Reshaping a nanobody against a Clostridium phosphotransferase IIA component

The surface this nanobody covers is mostly helical, with exposed hydrophobic side chains set among polar and charged ones. It belongs to the lichenan-specific phosphotransferase enzyme IIA component from Clostridium. Every structure here is modelled, and every gain, loss or tie is a computed estimate rather than a measurement.

Target sequence: MDEINEIEFKLIMHSGNARSYAMEAIKEADKGNFKKANELLSEAKKELLNAQRSHSGIIQDEAAGKKIEITLLLMHSEDHLASSIIVVDLAKEIINIHQKYSKEEN

Starting nanobody: QVQLVETGGGLVQPGGSLKLSCAASGSISRIDLWGWYRQAPGKQRELVATMLSDGSSESEDSVKGRFTISRDNAKNTVYLQMNSLKPEDTAVYYCNAQNIWDYFGVYWGQGTQVTVSS

Folding the sequences together gives this model.
Amino acid sequence: MDEINEIEFKLIMHSGNARSYAMEAIKEADKGNFKKANELLSEAKKELLNAQRSHSGIIQDEAAGKKIEITLLLMHSEDHLASSIIVVDLAKEIINIHQKYSKEEN
Amino acid sequence: QVQLVETGGGLVQPGGSLKLSCAASGSISRIDLWGWYRQAPGKQRELVATMLSDGSSESEDSVKGRFTISRDNAKNTVYLQMNSLKPEDTAVYYCNAQNIWDYFGVYWGQGTQVTVSS
């Protein structure tokens, strides 16, 4: 079994789950459920950390002189990580916007 | 539009065993990754086991040697065999599935409760 392929799938899995939590957080904020939205955002950030730890393993292996085979799956896993970082960051801003307008009704 | 339904949870004594099932239905086009997660009261959801489309699998360190993920090749169903259960395994167990070529192709089940108590 190829250990690198397992790392790539872990990267994709954690990235995808982070994105899923972030999207659900936005939906909860749209309903006014800000406590739940922030809990879901916290779950998204935890999954991003798990993805980044998997990613750091690949970087450490390359720095230690191991040959890293560049595959389409590896590149696709990088795309998953990048997209999830962006989505989680945007989800934070969208939640803040919903909270700000809710407060301005005072 | 994929639905995941977990079954097989329940109350069991320490040292006992349970087998969870997760059946996928609906507009299933492709699933590349299967996972089991669990969430104990007051804690965040954590990964327990993973299965890849090529049939390779891994259990996380906290349950390694005790929990095994498997799949019936003829069905869209995955299983979690849980042996030597401990009170700390008490949690809601969630099935997770992903189509890795669809950035929004992430699916969760509603969860099944596992309670381990004497």
């Amino acid at each position: 079994m190829d250990e690198i392929n397992e790392i790539e799938f872990k990267l994709i899995m954690h990235s995808g789950n982070a994105r899923s939590y972030a999207m659900e957080a936005i939906k909860e904020a749209d309903k006014g459920n800000f406590k739940k939205a922030n809990e879901l955002l916290s779950e998204a950030k935890k999954e991003l950390l798990n993805a980044q730890r998997s990613h750091s393993g690949i970087i450490q292996d390359e720095a230690a002189g191991k040959k890293i085979e560049i595959t389409l799956l590896l590149m696709h896993s990088e795309d998953h990580l990048a997209s999830s970082i962006i989505v989680v960051d945007l989800a934070k801003e969208i939640i803040n916007i919903h909270q700000k307008y809710s407060k301005e009704e005072n | 539009q994929v639905q995941l339904v977990e079954t097989g949870g329940g109350l069991v004594q320490p040292g006992g065993s349970l087998k969870l099932s997760c059946a996928a239905s609906g507009s299933i086009s492709r699933i590349d990754l299967w996972g089991w997660y669990r969430q104990a009261p007051g804690k965040q959801r954590e990964l327990v086991a993973t299965m890849l489309s090529d049939g390779s699998s891994e259990s996380e360190d906290s349950v390694k040697g005790r929990f095994t993920i498997s799949r019936d090749n003829a069905k869209n169903t995955v299983y979690l065999q849980m042996n030597s259960l401990k009170p700390e395994d008490t949690a809601v167990y969630y099935c997770n599935a992903q189509n890795i070529w669809d950035y929004f192709g992430v699916y969760w089940g509603q969860g099944t409760q596992v309670t381990v108590s004497s």

Residues are numbered sequentially along each chain, not by an antibody scheme. Mutations are always in the nanobody, and each variant is built on and compared with the template, the best design so far.

The first variant, Q98H in CDR3, ranks higher than the starting design. Gln98 lies against the target's Met13 and hydrogen bonds to its backbone and to Asn17. Histidine gives up the backbone bond, keeps the other contacts and also covers the target's Gly16. A flat ring plausibly suits the space that glycine leaves on a helix. His98 enters the template.

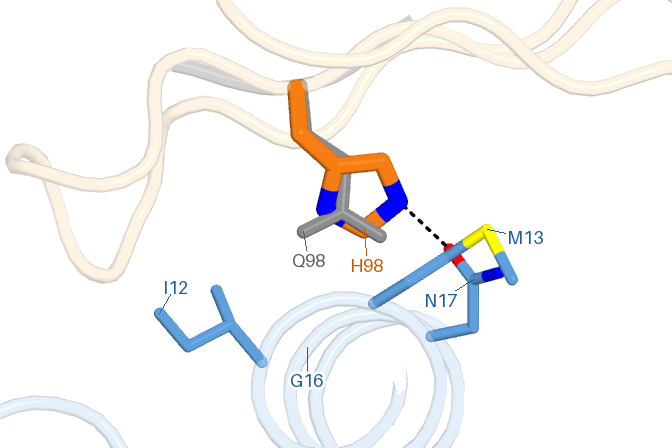
Q98H beside target Met13, Gly16 and Asn17, with the old side chain gray, the new one orange and target residues blue. Dashes in these pictures mark polar contacts in a single prediction; some don't hold up in repeat predictions, and the text doesn't count them.

N96K+Y103D, both in CDR3, scores far below the template. Lys96 still hydrogen bonds to the target's Asn17. Asp103 keeps a backbone bond to the target's Arg19 but loses the tyrosine's packing against Arg19, His76 and His80. Removing that ring is a likely cost, although the lysine may contribute.

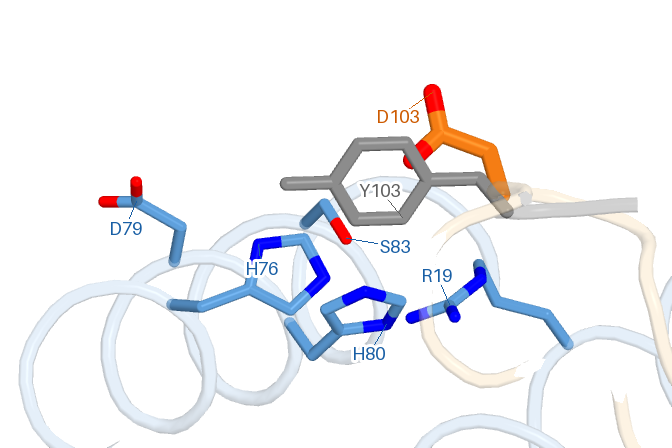
Y103D near target Arg19, His76 and His80.

H98Q+V106Y ranks much lower, and the model cannot place it reliably on the target. In the template, CDR3's Val106 sits against the target's Gly16, Asn17 and Ser20. Since the starting design accommodates Gln98, crowding by the bulky tyrosine is a reasonable suspicion.

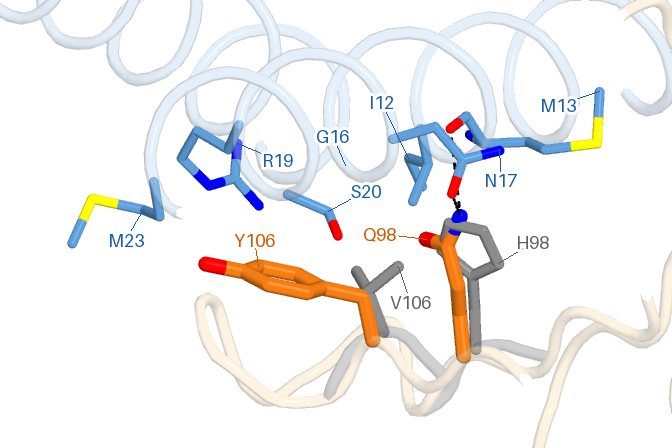
H98Q+V106Y around target Met13, Gly16, Asn17 and Ser20.

L33A+L52Y is expected to hurt considerably. Leu33 in CDR1 covers the target's Phe9 and Met13, whereas alanine makes no lasting contact. Tyr52 in CDR2 meets Phe9, as the leucine does. The pair probably leaves this hydrophobic patch less well covered.

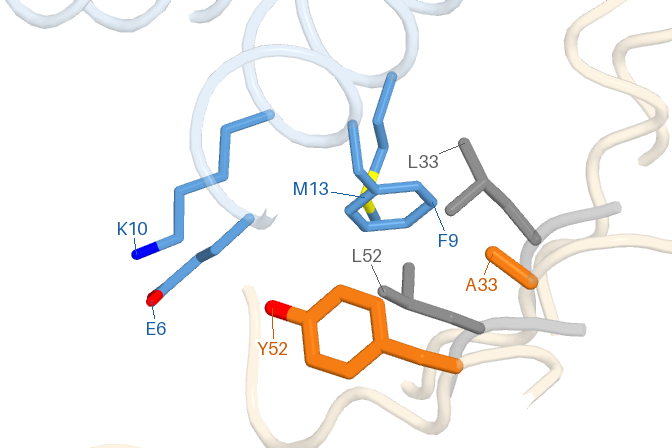
L33A+L52Y next to target Phe9 and Met13.

T50I+L52P, both in CDR2, scores above the template. Thr50 only grazes the target's Lys10 and Met13, while isoleucine rests against both and reaches Phe9. Pro52 keeps the Phe9 contact and adds the target's Met1. Replacing a small polar side chain with a larger hydrocarbon should suit this greasy surface. Both mutations carry forward.

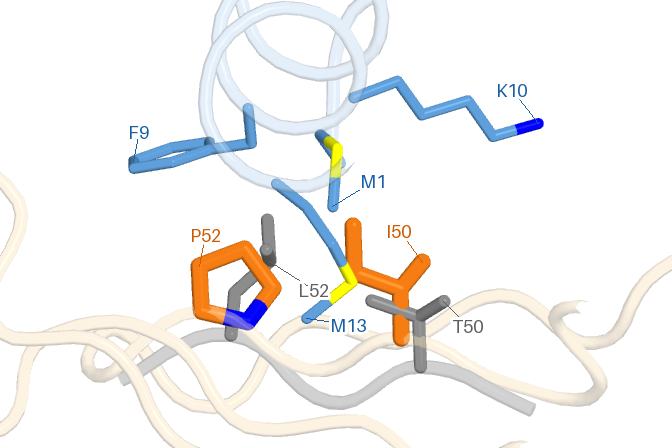
T50I+L52P with target Met1, Phe9, Lys10 and Met13.

With H98E+I100L, the design ranks far lower and has no trustworthy binding pose. In the template, CDR3's Ile100 touches the target's Ile12, and its backbone hydrogen bonds to His76 and His80. Glutamate may put a charge in a sheltered spot, or leucine's different branching may disturb the loop, but there are no contacts to settle the question.

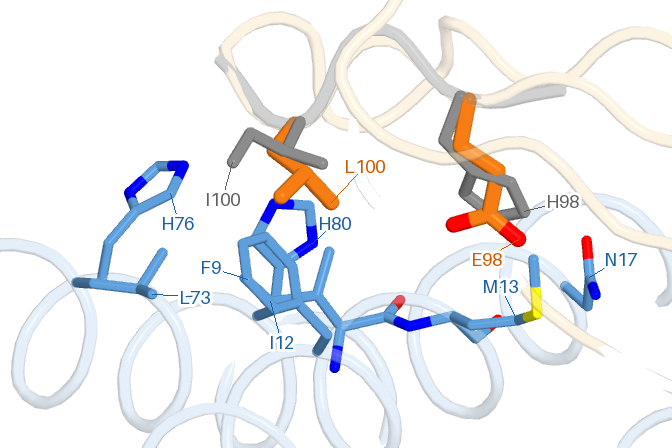
H98E+I100L, laid onto the template's pose, near target Ile12, Met13, Asn17, His76 and His80.

S56W+E58K in CDR2 is expected to help. Ser56 touches only the target's Met1, whereas tryptophan lies across Glu3 and Glu6 and hydrogen bonds to the backbone of Ile4. Glu58 forms a salt bridge with the target's Lys10 but sits close to the like-charged Glu6. Lysine trades that bridge for one with Glu6, which should relieve the repulsion. The pair joins the template.

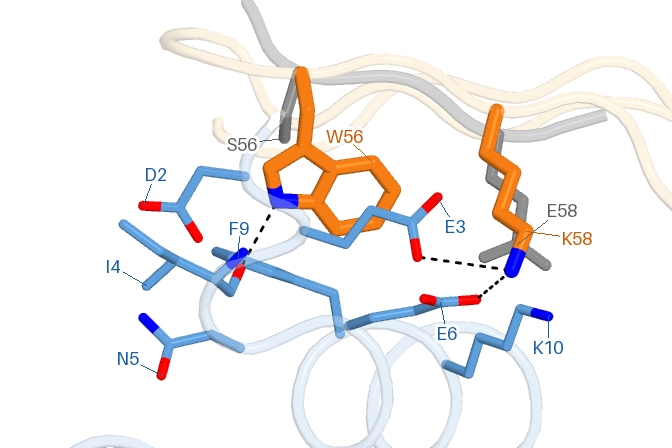
S56W+E58K alongside target Glu3, Ile4, Glu6 and Lys10.

F104N in CDR3 ranks about level with the template, which stays unchanged. Phe104 touches the target's Met23, and asparagine finds no steady partner, suggesting that this contact is worth little.

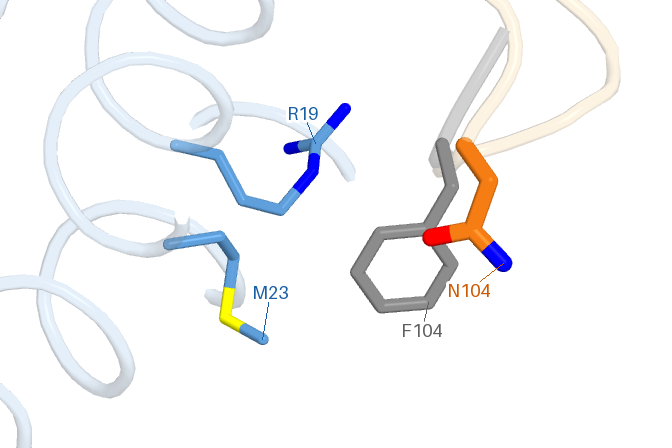
F104N near target Arg19 and Met23.

F104Y also scores about the same and is not adopted. Tyrosine keeps an aromatic ring yet loses the target's Met23 too, again pointing to a tolerant position.

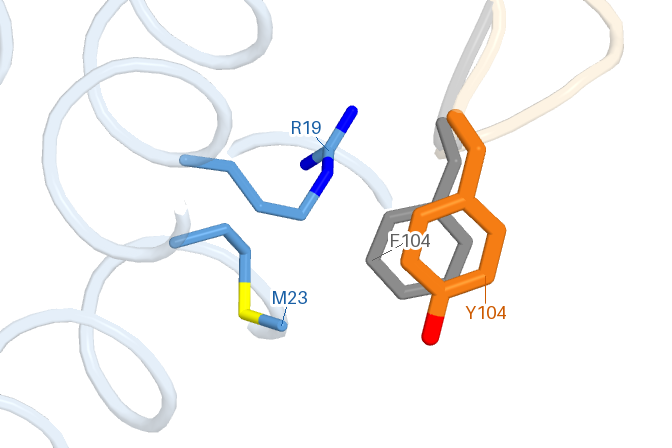
F104Y near target Arg19 and Met23.

P52F+W56Y scores far below the template. Phe52 keeps the target's Phe9 and adds Glu6, but the nanobody's Ile50 loses its own contact with Phe9. Tyr56 touches only the target's Met1, giving up the tryptophan's packing and hydrogen bond. Either loss could matter, and an aromatic ring alone does not seem to reproduce what Trp56 does.

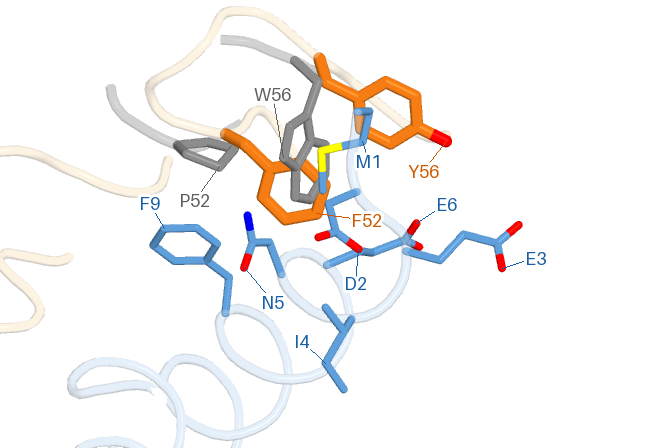
P52F+W56Y by target Met1, Glu3, Ile4, Glu6 and Phe9.

A large drop in rank follows I50T+Y103W. Thr50 retains the target's Met13 but releases Phe9 and Lys10. Trp103 stays on the target's Arg19 and reaches Ser83, while losing the tyrosine's contacts with His76, Asp79 and His80. Both sites lose packing, so this variant cannot apportion the cost.

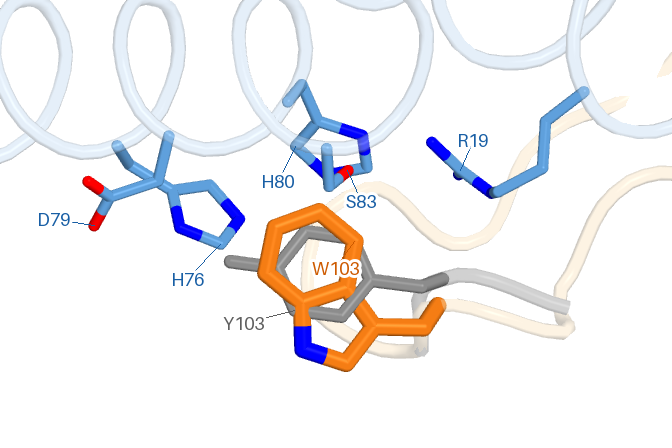
Y103W among target Arg19, His76, Asp79, His80 and Ser83.

N96E+Y103G is expected to hurt badly. Glu96 keeps the hydrogen bond to the target's Asn17 and adds contact with Met13, but brings a charge into the interface. Gly103 retains only the backbone bond to the target's Arg19, and may also loosen the loop. Farther off, framework Gln44 loses its contacts with the target's Ser42 and Glu43.

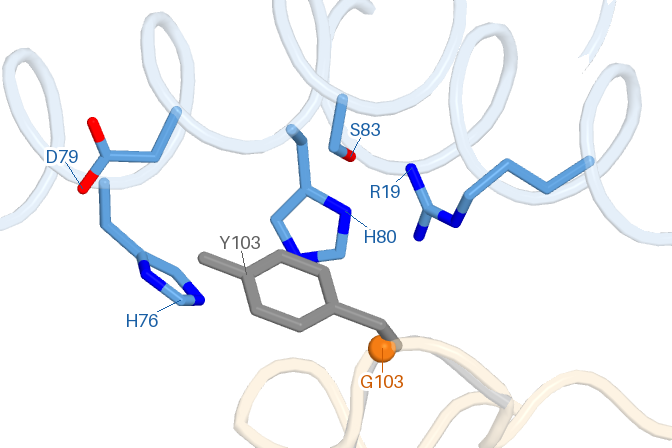
Y103G facing target Arg19, His76, Asp79 and His80.

I100A+V106I ranks lower than the template. Ala100 still touches the target's Ile12 and keeps both backbone bonds, and Ile106 meets Gly16 and Ser20 as valine does. These unchanged partners do not explain the result, though the nanobody's Tyr103 does slip away from the target's Asp79.

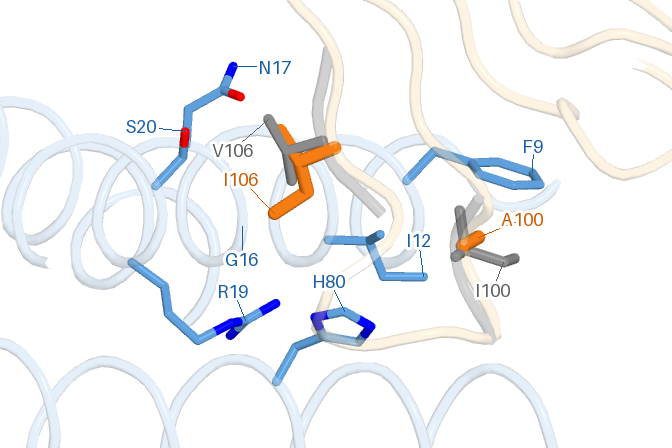
I100A+V106I near target Ile12, Gly16, Ser20 and His80.

I50T by itself scores far below the template. Threonine merely brushes the target's Met13, where isoleucine covers Phe9, Lys10 and Met13. This single mutation shows how much the template depends on Ile50, probably for its hydrophobic packing. It could also account for the drop with I50T+Y103W, so the effect of Trp103 remains uncertain.

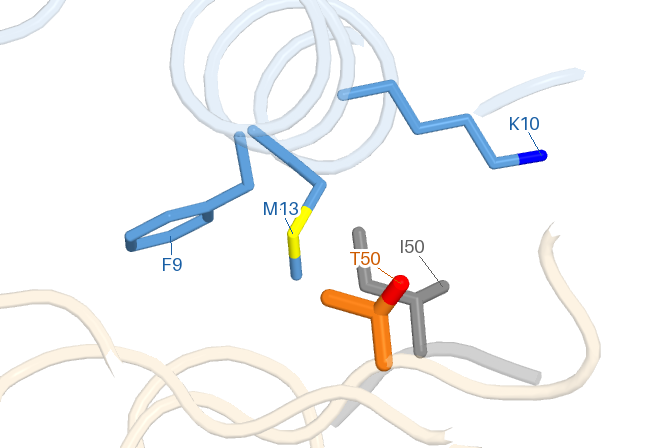
I50T against target Phe9, Lys10 and Met13.

N96L+Y103H ranks much lower. Leu96 touches the target's Met13 but cannot make the side-chain hydrogen bond to Asn17. His103 keeps the target's Arg19 and His80 and gains a hydrogen bond to Ser83, yet misses His76 and Asp79. The new contacts apparently fail to make up for the lost ones.

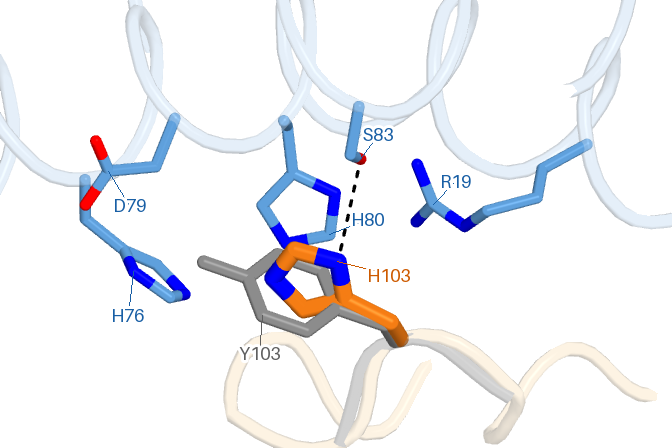
Y103H with target Arg19, His76, Asp79, His80 and Ser83.

W56K is expected to hurt. Although lysine might seem a match for the target's Glu3 and Glu6, it touches only Met1 and forms no salt bridge. The tryptophan's broad ring and its hydrogen bond to the Ile4 backbone appear more useful here than a positive charge.

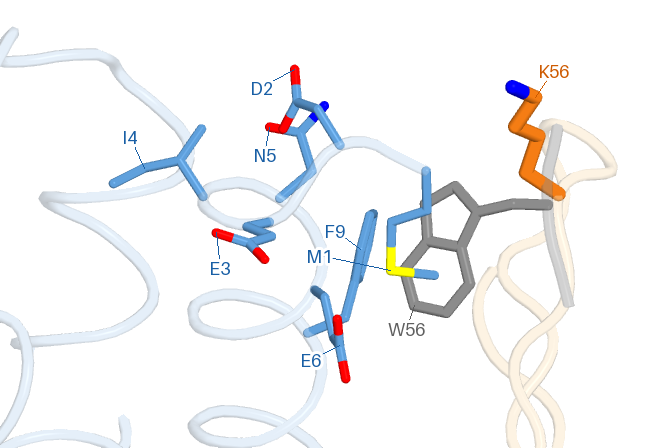
W56K near target Met1, Glu3, Ile4 and Glu6.

The best design overall therefore carries T50I+L52P+S56W+E58K+Q98H. It ranks far higher than the starting nanobody, and its interface is predicted with confidence.

Final nanobody: QVQLVETGGGLVQPGGSLKLSCAASGSISRIDLWGWYRQAPGKQRELVAIMPSDGWSKSEDSVKGRFTISRDNAKNTVYLQMNSLKPEDTAVYYCNAHNIWDYFGVYWGQGTQVTVSS

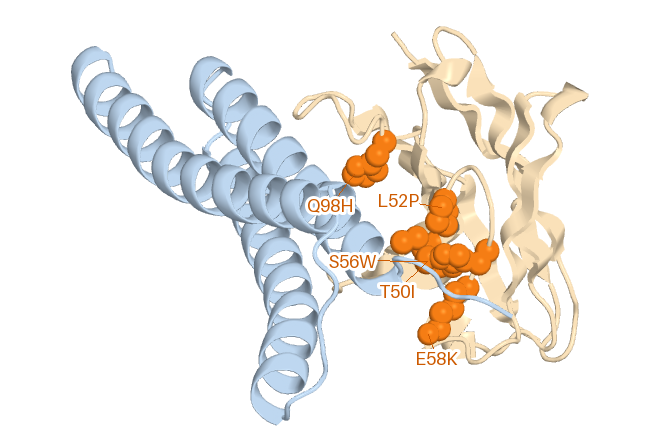
The final complex, with the target pale blue, the nanobody pale orange and side chains that differ from the start as orange spheres.

The predictions favor a binder that covers the target's Phe9 and Met13 with hydrophobic side chains, most clearly Ile50, supported by Leu33 and Pro52. At the target's acidic N-terminal end, they favor Trp56 for packing and hydrogen bonding, with Lys58 pairing with Glu6 while framework Glu60 pairs with Lys10. Around the target's Gly16 and Asn17, they favor the ring of His98, a neutral hydrogen-bonding Asn96 and a compact Val106. Ile100 supplies backbone bonds to the target's His76 and His80, and Tyr103 spans Arg19, His76, Asp79 and His80. The case for keeping nanobody positions 33, 96, 100, 103 and 106 rests on paired mutations, so it is less certain.

Position 104 tolerates both replacements tried. The clearest things to avoid are threonine at 50 and lysine at 56. More tentatively, the predictions disfavor shrinking 33 or 103, placing charge at 96 or 98, and putting aromatic bulk at 52 or 106.